# A minibinder against a SUKH superfamily protein from Myceligenerans

The starting design was a 74-residue minibinder with three helices, set against a SUKH superfamily protein from Myceligenerans.

Target sequence: MMLQENLARLKEVLRSAGRPVVDALLPGIEIDSSRSTRGPFPDDARVWFAWTSGLRESPVLTVDESSLIPGYYPISLEESRGYVEAWGANAAHDVGGEHYLPFLGAPNGDNYAFVWSPDGYTGIAGFLVGESVEIEFTSLEQMLSYVLECYAEGAFYVDSAGLLSMNADLCDAILEQIQD

Starting design: MRDRFAEAAEAYKEARKTISPQEIRRLRRHVRAAVVSDMPPNADPDEVQEIIFRWIEDVVKGRRDLRDRRDLRR

Computed backbone of the complex, before any changes:
């Protein structure tokens, strides 16, 4: 399935679930590797930011209302730099990453980031405050397949209070299928 | 040290020694989503992380149930 089709499908899934984040997404931008000290950016990063460059600042939404997946919301390049400043330029070193670009964030500093080096693209790492950085997905397509399957199977769902929630056991089962 | 964040981080490091890396990441996904859902994105990161560390410690030590986003067992 094409990566752009998966991103469009994610937006439709969120819209169908009545999630406020859909109307808060900023238009995409071209991230130019020739003007970045962290370039060249992997294709996945270019595709993601061409889809959205983050969230509108007004009106202010809660984390739930902003989330694309439970607990994580899309962030701008400016916000991404803030995560790198907080985690440090070498935070992805243990997974072979000379560079990383956060693209989903949480208020505590947890994030997902594209990770790469001059030798090539490594994948998507999960950054959890207080834990080792780990590659969780080999590509944006793999991550989106996981996310879309979680919505399709009800592992991500809107609960009776209207909050985006997850069934942890079902999420784990789907993750194992995708990463097998 | 009197820093609440540092105390919570140390307690978390001790508690997490008793569970696998996979279980920690599973708990972090679930607990983060529950803790942050009603917060604004500009909440103080250290305060948010302190809550996450304490919640995880409580779950690992059997003082809190993972089944409810807002379960505040006492």
């Amino acid at each position: 399935m094409m990566l752009q089709e998966n991103l469009a499908r994610l937006k439709e899934v969120l819209r169908s679930a009545g999630r406020p984040v859909v109307d808060a997404l900023l238009p995409g931008i071209e991230i130019d590797s020739s003007r970045s000290t962290r370039g060249p950016f992997p294709d996945d990063a270019r595709v993601w930011f061409a889809w959205t460059s983050g969230l509108r600042e007004s009106p202010v939404l809660t984390v739930d209302e902003s989330s694309l997946i439970p607990g994580y919301y899309p962030i701008s390049l400016e916000e991404s730099r803030g995560y790198v400043e907080a985690w440090g330029a070498n935070a992805a070193h243990d997974v072979g990453g000379e560079h990383y670009l956060p693209f989903l964030g949480a208020p505590n500093g947890d994030n997902y980031a594209f990770v790469w080096s001059p030798d090539g693209y490594t994948g998507i790492a999960g950054f959890l405050v207080g834990e080792s950085v780990e590659i969780e997905f080999t590509s944006l397509e793999q991550m989106l397949s996981y996310v879309l399957e979680c919505y399709a199977e009800g592992a991500f769902y809107v609960d009776s209070a209207g909050l985006l929630s997850m069934n942890a056991d079902l999420c784990d089962a789907i993750l194992e299928q995708i990463q097998d | 040290m009197r820093d609440r964040f540092a105390e919570a981080a140390e307690a978390y490091k001790e508690a997490r020694k008793t569970i696998s890396p996979q279980e920690i990441r599973r708990l972090r996904r679930h607990v983060r989503a529950a803790v942050v859902s009603d917060m604004p994105p500009n909440a103080d990161p250290d305060e948010v992380q302190e809550i996450i560390f304490r919640w995880i410690e409580d779950v690992v030590k059997g003082r809190r149930d993972l089944r409810d986003r807002r379960d505040l067992r006492r």

Binder helix 2 made most of the contacts. Its arginines faced the target's acidic D110, E136 and D172, while A33 and V36 lay against the target loop around P70 and G71. Helix 1 reached target E131, and helix 3 covered target N108.

All structures and effects described here were computed by a predictive model, and none was measured. Each candidate was built on the running best and compared with it. Substitutions always refer to the binder.

## The acidic side of the site

The first candidate was R16Y+Q49E. In helix 1, R16 had formed a salt bridge with target E131; in helix 3, Q49 had hydrogen-bonded to target N108 and leaned on V129. So edited, the binder was predicted to bind far less strongly. No reliable placement emerged, perhaps because both substitutions moved its charge in the negative direction beside an acidic surface.

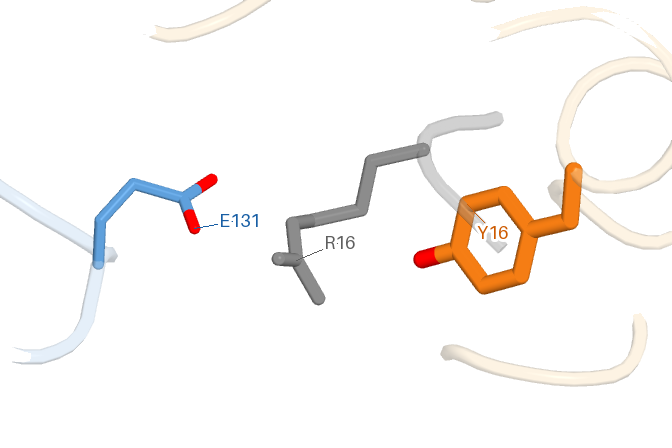
R16Y, overlaid on the earlier pose near E131, with the old side chain gray, the new one orange and target residues blue. Only one of the repeated predictions is pictured each time, with dashes for its possible hydrogen bonds; the discussion ignores those that don't recur across predictions.

In R26Y+M39Y, R26 of helix 2 had paired with target D172, and loop residue M39 had made a backbone hydrogen bond to target V63. The computational screen predicted weaker binding. Y39 kept the backbone bond, while Y26 lay against target A168 and D172 and hydrogen-bonded to D169. That neutral bond may have been poor compensation for a salt bridge.

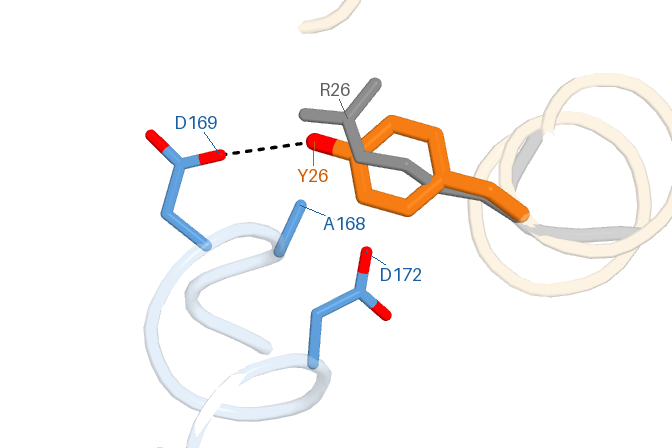
R26Y beside target A168, D169 and D172.

R25E+R69S changed R25 of helix 2, which had bonded to the backbone of target G126 and S132, rested on L128 and E134, and paired with E136. R69, in the tail, had hydrogen-bonded to target S165. With these installed, the binder was expected to be far inferior, and the model could not place it with confidence. Glutamate cannot donate arginine's hydrogen bonds and would probably be repelled here.

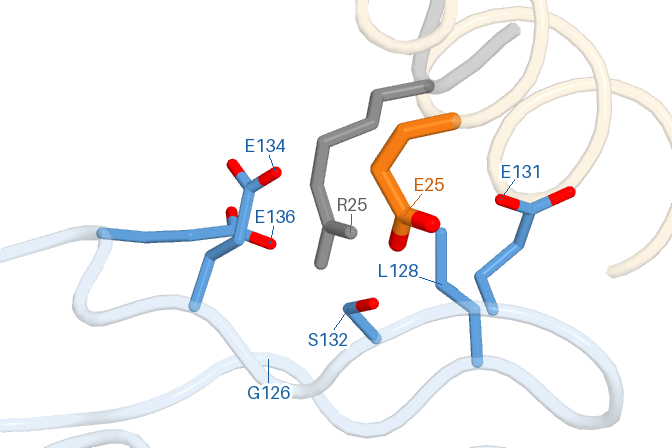
R25E, overlaid on the earlier pose among target G126, L128, S132, E134 and E136.

Y12T+A33V altered Y12 of helix 1, which had lain against target E131 and hydrogen-bonded to it, and A33, which had touched target P70. The pair greatly weakened predicted binding and left the pose uncertain. Threonine was probably too short to reach E131, and valine may have crowded P70.

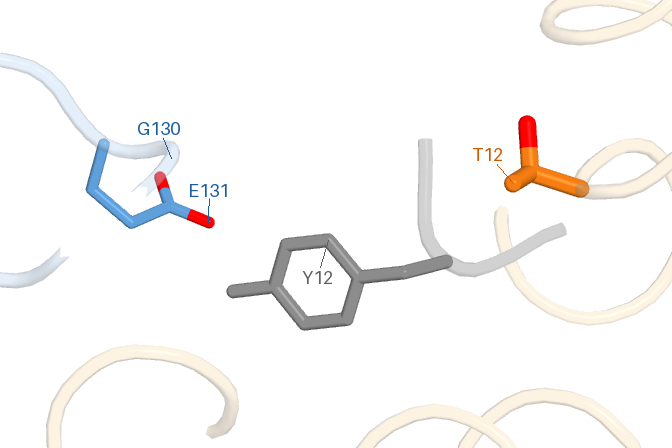
Y12T, overlaid on the earlier pose near target G130 and E131.

## The connecting loop and the outer helices

P41W+F53L involved peripheral residues: loop residue P41 had grazed target L61 to V63, Y73 and P107, and F53 of helix 3 had brushed V129. Binding was expected to stay about the same. W41 bonded to the backbone of target L61 and spread over T62, V63, S66 and Y73, while L53 made no lasting contact. Losses elsewhere, including R29's salt bridge to target E136, may have offset the gain.

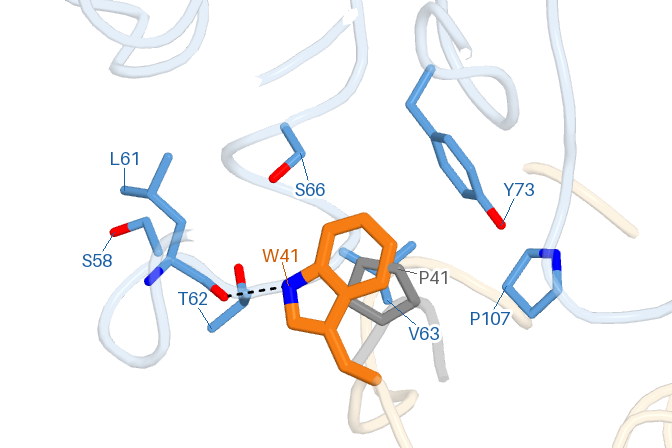
P41W beside target L61, T62, V63, S66 and Y73.

Y12F+A43F removed the hydroxyl that had bonded to target E131 and enlarged a loop alanine that had only skimmed target P107. This version was predicted to bind much less strongly, with no dependable pose. The missing hydrogen bond, the added bulk or both could have been responsible.

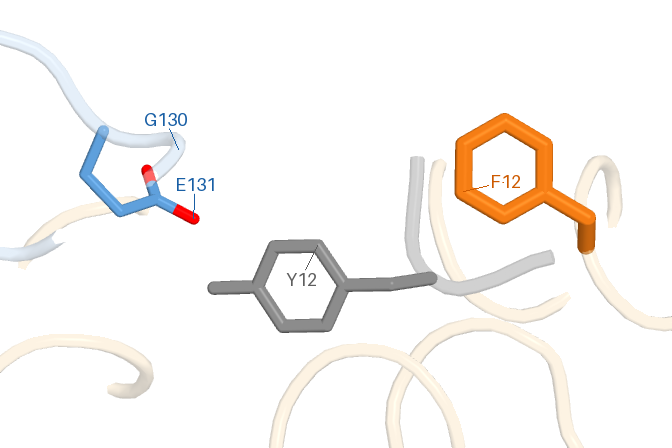
Y12F, overlaid on the earlier pose near target G130 and E131.

Y12N+P45Y again replaced the tyrosine at target E131, along with P45, which had rested on target N108 early in helix 3. The screen predicted a large loss of binding and settled on no convincing arrangement. Asparagine probably lacked tyrosine's reach, and a ring at position 45 may have been hard to accommodate.

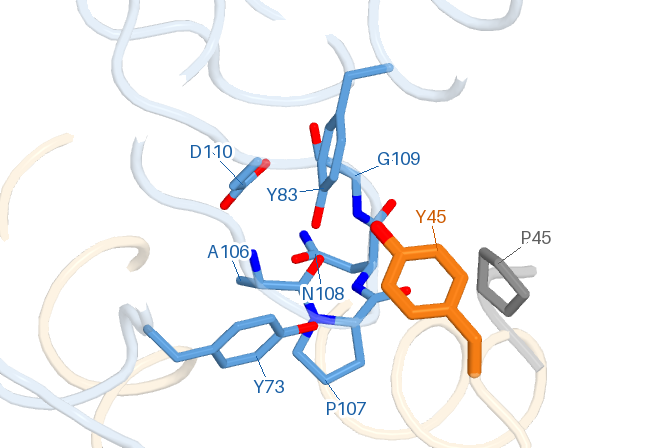
P45Y, overlaid on the earlier pose near target P107, N108 and G109.

## The centre of helix 2 and its neighbours

In R16K+V36T, R16 had been paired with target E131, and V36 had sat against target V63, G71 and P107. Carrying both substitutions, the binder was predicted to be superior, and it became the running best. K16 preserved the salt bridge, T36 stayed against V63 and P107, and the backbone of S37 gained a hydrogen bond to target T62. Threonine, similar to valine in shape but more polar, may have suited this backbone-rich edge, though its share of the gain was not isolated.

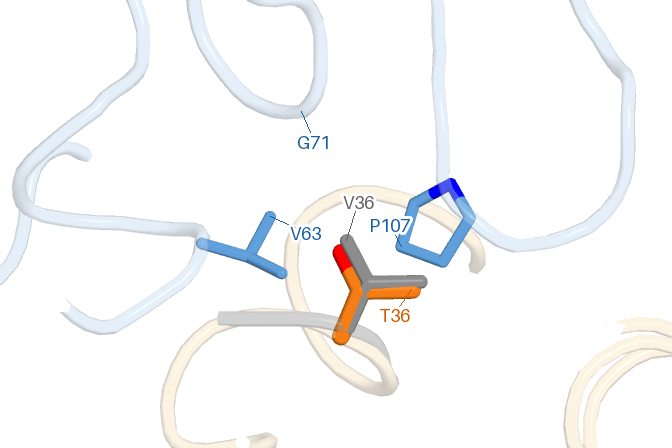
V36T beside target V63, G71 and P107.

R32F+M39F replaced R32, which had hydrogen-bonded to target Y72, touched A106 and formed a salt bridge with D110, together with M39, the backbone partner of target V63. These substitutions sharply weakened modelled binding. F32 contacted target G71, Y72, A106, N108 and D110, and F39 retained the backbone bond, but T36 lost touch with V63. A rigid ring may have disturbed the seating of helix 2.

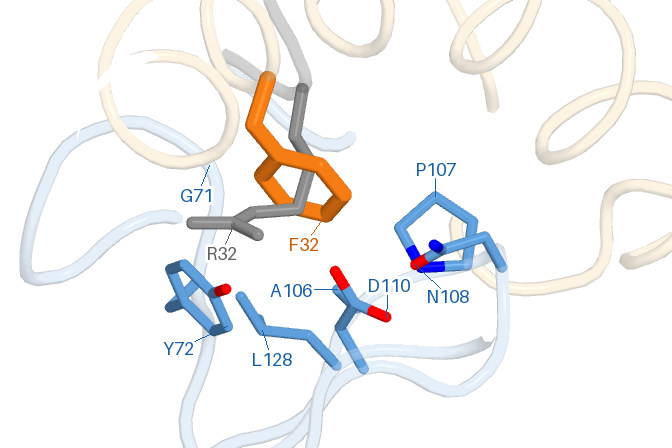
R32F among target G71, Y72, A106, N108 and D110.

R32H+T36V changed the same arginine between target Y72 and D110 and restored valine against target V63 and P107. The expectation from the model was weaker binding. H32 hydrogen-bonded to target G71 and D110, and V36 regained G71. However, the backbone bonds from S37 and M39 to target T62, V63 and D64 disappeared, a plausible cause of the decline.

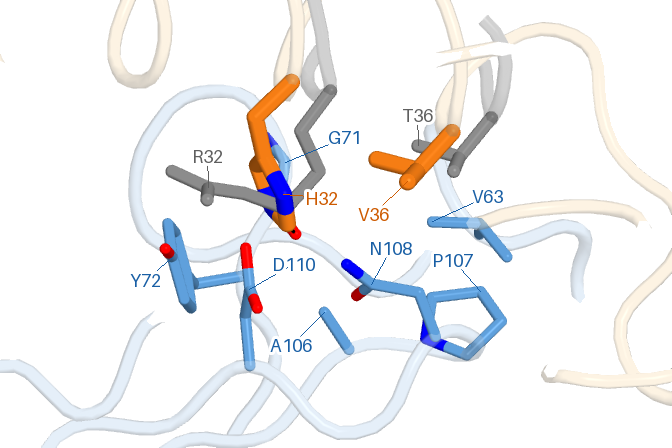
R32H+T36V near target V63, G71, Y72, P107 and D110.

M39Q+P41M changed the loop where M39 had bonded to target V63 and P41 had grazed L61. Edited this way, the binder was predicted to bind far less strongly. The pose shifted, and neither new residue held a contact. The links from R26 to target D169, T36 to V63 and S37 to T62 were also lost, suggesting that this loop helped position the whole binder.

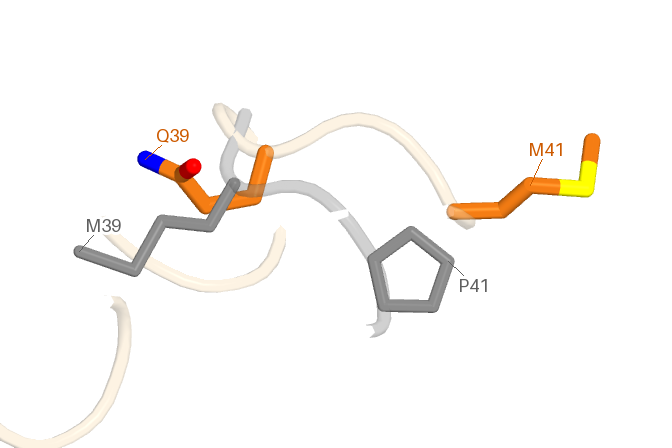
M39Q+P41M, with the old binder overlaid on the new pose and no target residue near enough to draw.

Y12F+R69Q removed the hydroxyl bonded to target E131 and a tail arginine that now only brushed target D159. In the screen, predicted binding weakened. F12 scarcely reached E131 and Q69 had no stable partner, although R28 picked up a salt bridge to E131. Since R69 had touched so little, the lost hydroxyl was the likelier cause.

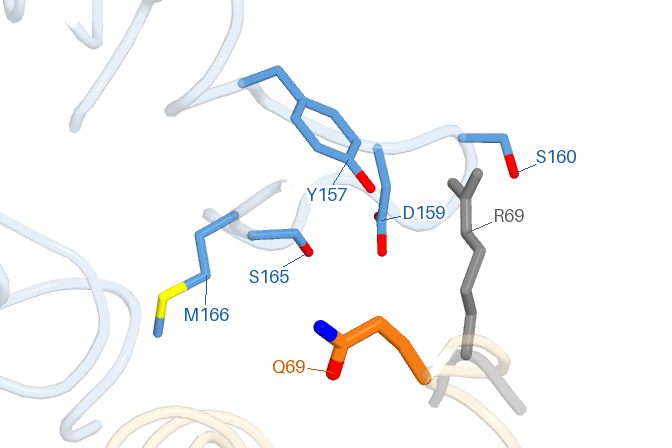
R69Q near target D159 and S165.

R32N+R70Y exchanged the arginine at target Y72 and D110, and a tail arginine that had rested on target L163. With these in place, the binder was expected to be roughly equivalent. N32 touched target G71 and hydrogen-bonded to Y72 and D110, while Y70 made no steady contact. A positive charge at position 32 therefore seemed dispensable.

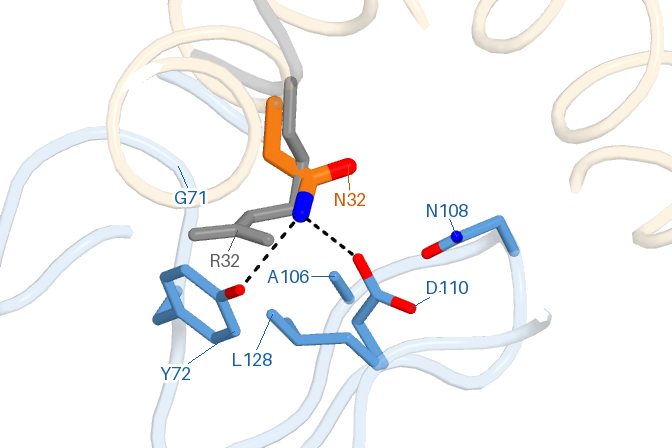
R32N beside target G71, Y72 and D110.

## Along helix 2 and into the loops

R25E+D71P reversed the charge of R25, now paired with both target E134 and E136, and replaced a tail aspartate that had lain against the like-charged target D159. The pair greatly weakened predicted binding, and no trustworthy pose remained. Any relief of repulsion in the tail was probably outweighed by placing glutamate among glutamates.

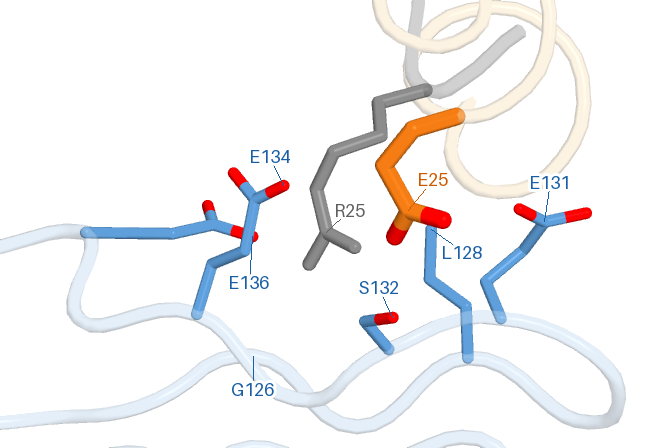
R25E, overlaid on the earlier pose near target L128, S132, E134 and E136.

Q22R+R32L changed Q22 of helix 2, which had no regular target partner, and R32, which had engaged target Y72, A106 and D110. The model's expectation was stronger binding, and this candidate became the running best. L32 nestled against target G71, Y72 and A106, and P41 gained packing and a backbone hydrogen bond with target Y73. Leucine may have fitted this partly nonpolar patch better than the rings had. R22 made no steady contact, but its charge could have helped at a distance.

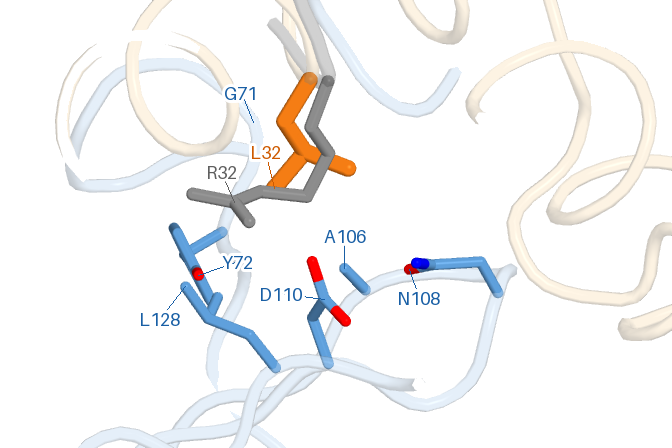
R32L against target G71, Y72 and A106.

P41I+R73V replaced the proline now engaged with target Y73 and a tail arginine with no lasting contact. Thus altered, the binder was predicted to bind about as strongly. I41 packed against target V63 and Y73 without the hydrogen bond, apparently an even trade, and the binder's V73 remained unengaged.

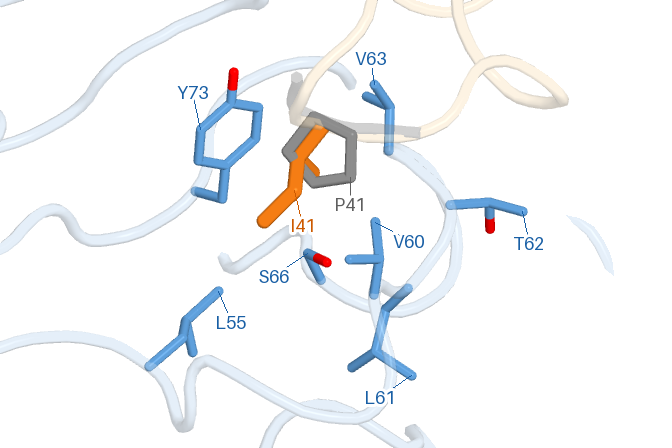
P41I beside target V63 and Y73.

P41R+Q49K changed that proline at target Y73 and the glutamine that had hydrogen-bonded to target N108. The screen predicted essentially unchanged binding. R41 reached target L55, V63 and Y73 and bonded to S66 and the backbone of R56. K49 still touched target N108 and V129 but lost the hydrogen bond, and P45 slipped off N108. These gains and losses may have cancelled.

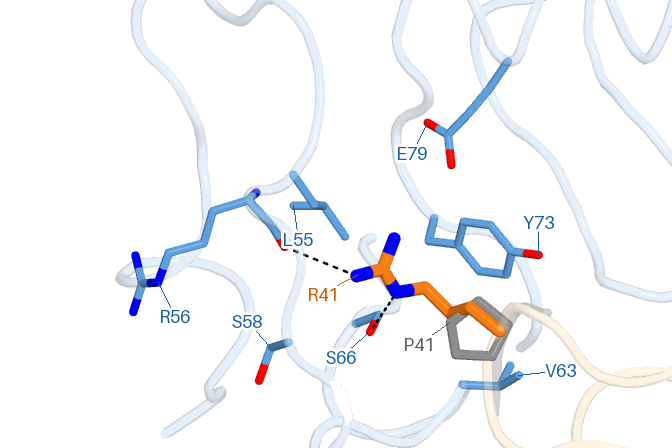
P41R among target L55, R56, V63, S66 and Y73.

## What the target favors

The best design overall carried R16K+Q22R+R32L+V36T. It was predicted to bind more strongly than the start, with a confidently modelled interface.

Final design: MRDRFAEAAEAYKEAKKTISPREIRRLRRHVLAAVTSDMPPNADPDEVQEIIFRWIEDVVKGRRDLRDRRDLRR

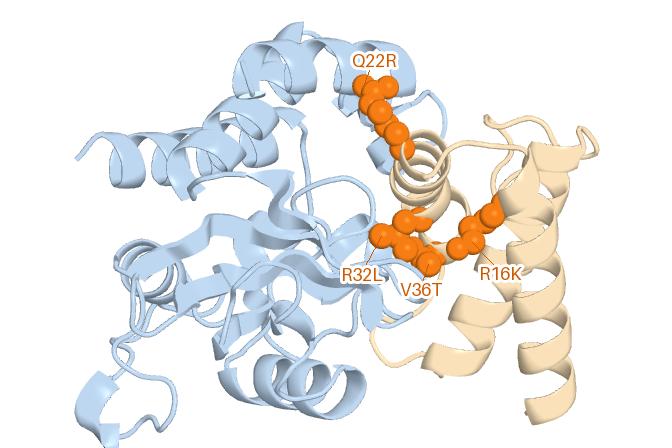
The final complex, with the target pale blue, the binder pale orange and the side chains that differ from the start as orange spheres.

Because substitutions came in pairs, preferences at single positions remained inferences. The predictions favored a basic helix 2: R25 at target E134 and E136, R26 at D169 and D172, and the untested R28 and R29 at D110 and E136. Target E131 was best served by tyrosine at binder position 12 and a positive side chain at 16.

Near target G71 and Y72, the predictions favored leucine at binder position 32 and tolerated asparagine. They also favored alanine at 33, threonine at 36 and methionine at 39, with intact backbone bonds to target T62 through D64. Helix 3 covered target N108, while position 41 accepted varied side chains without a clear gain.

The modelled results argued against acidic residues at binder positions 25 and 49, rings at 32, and replacing Y12 or M39. Extra contacts alone did not reliably improve predicted binding.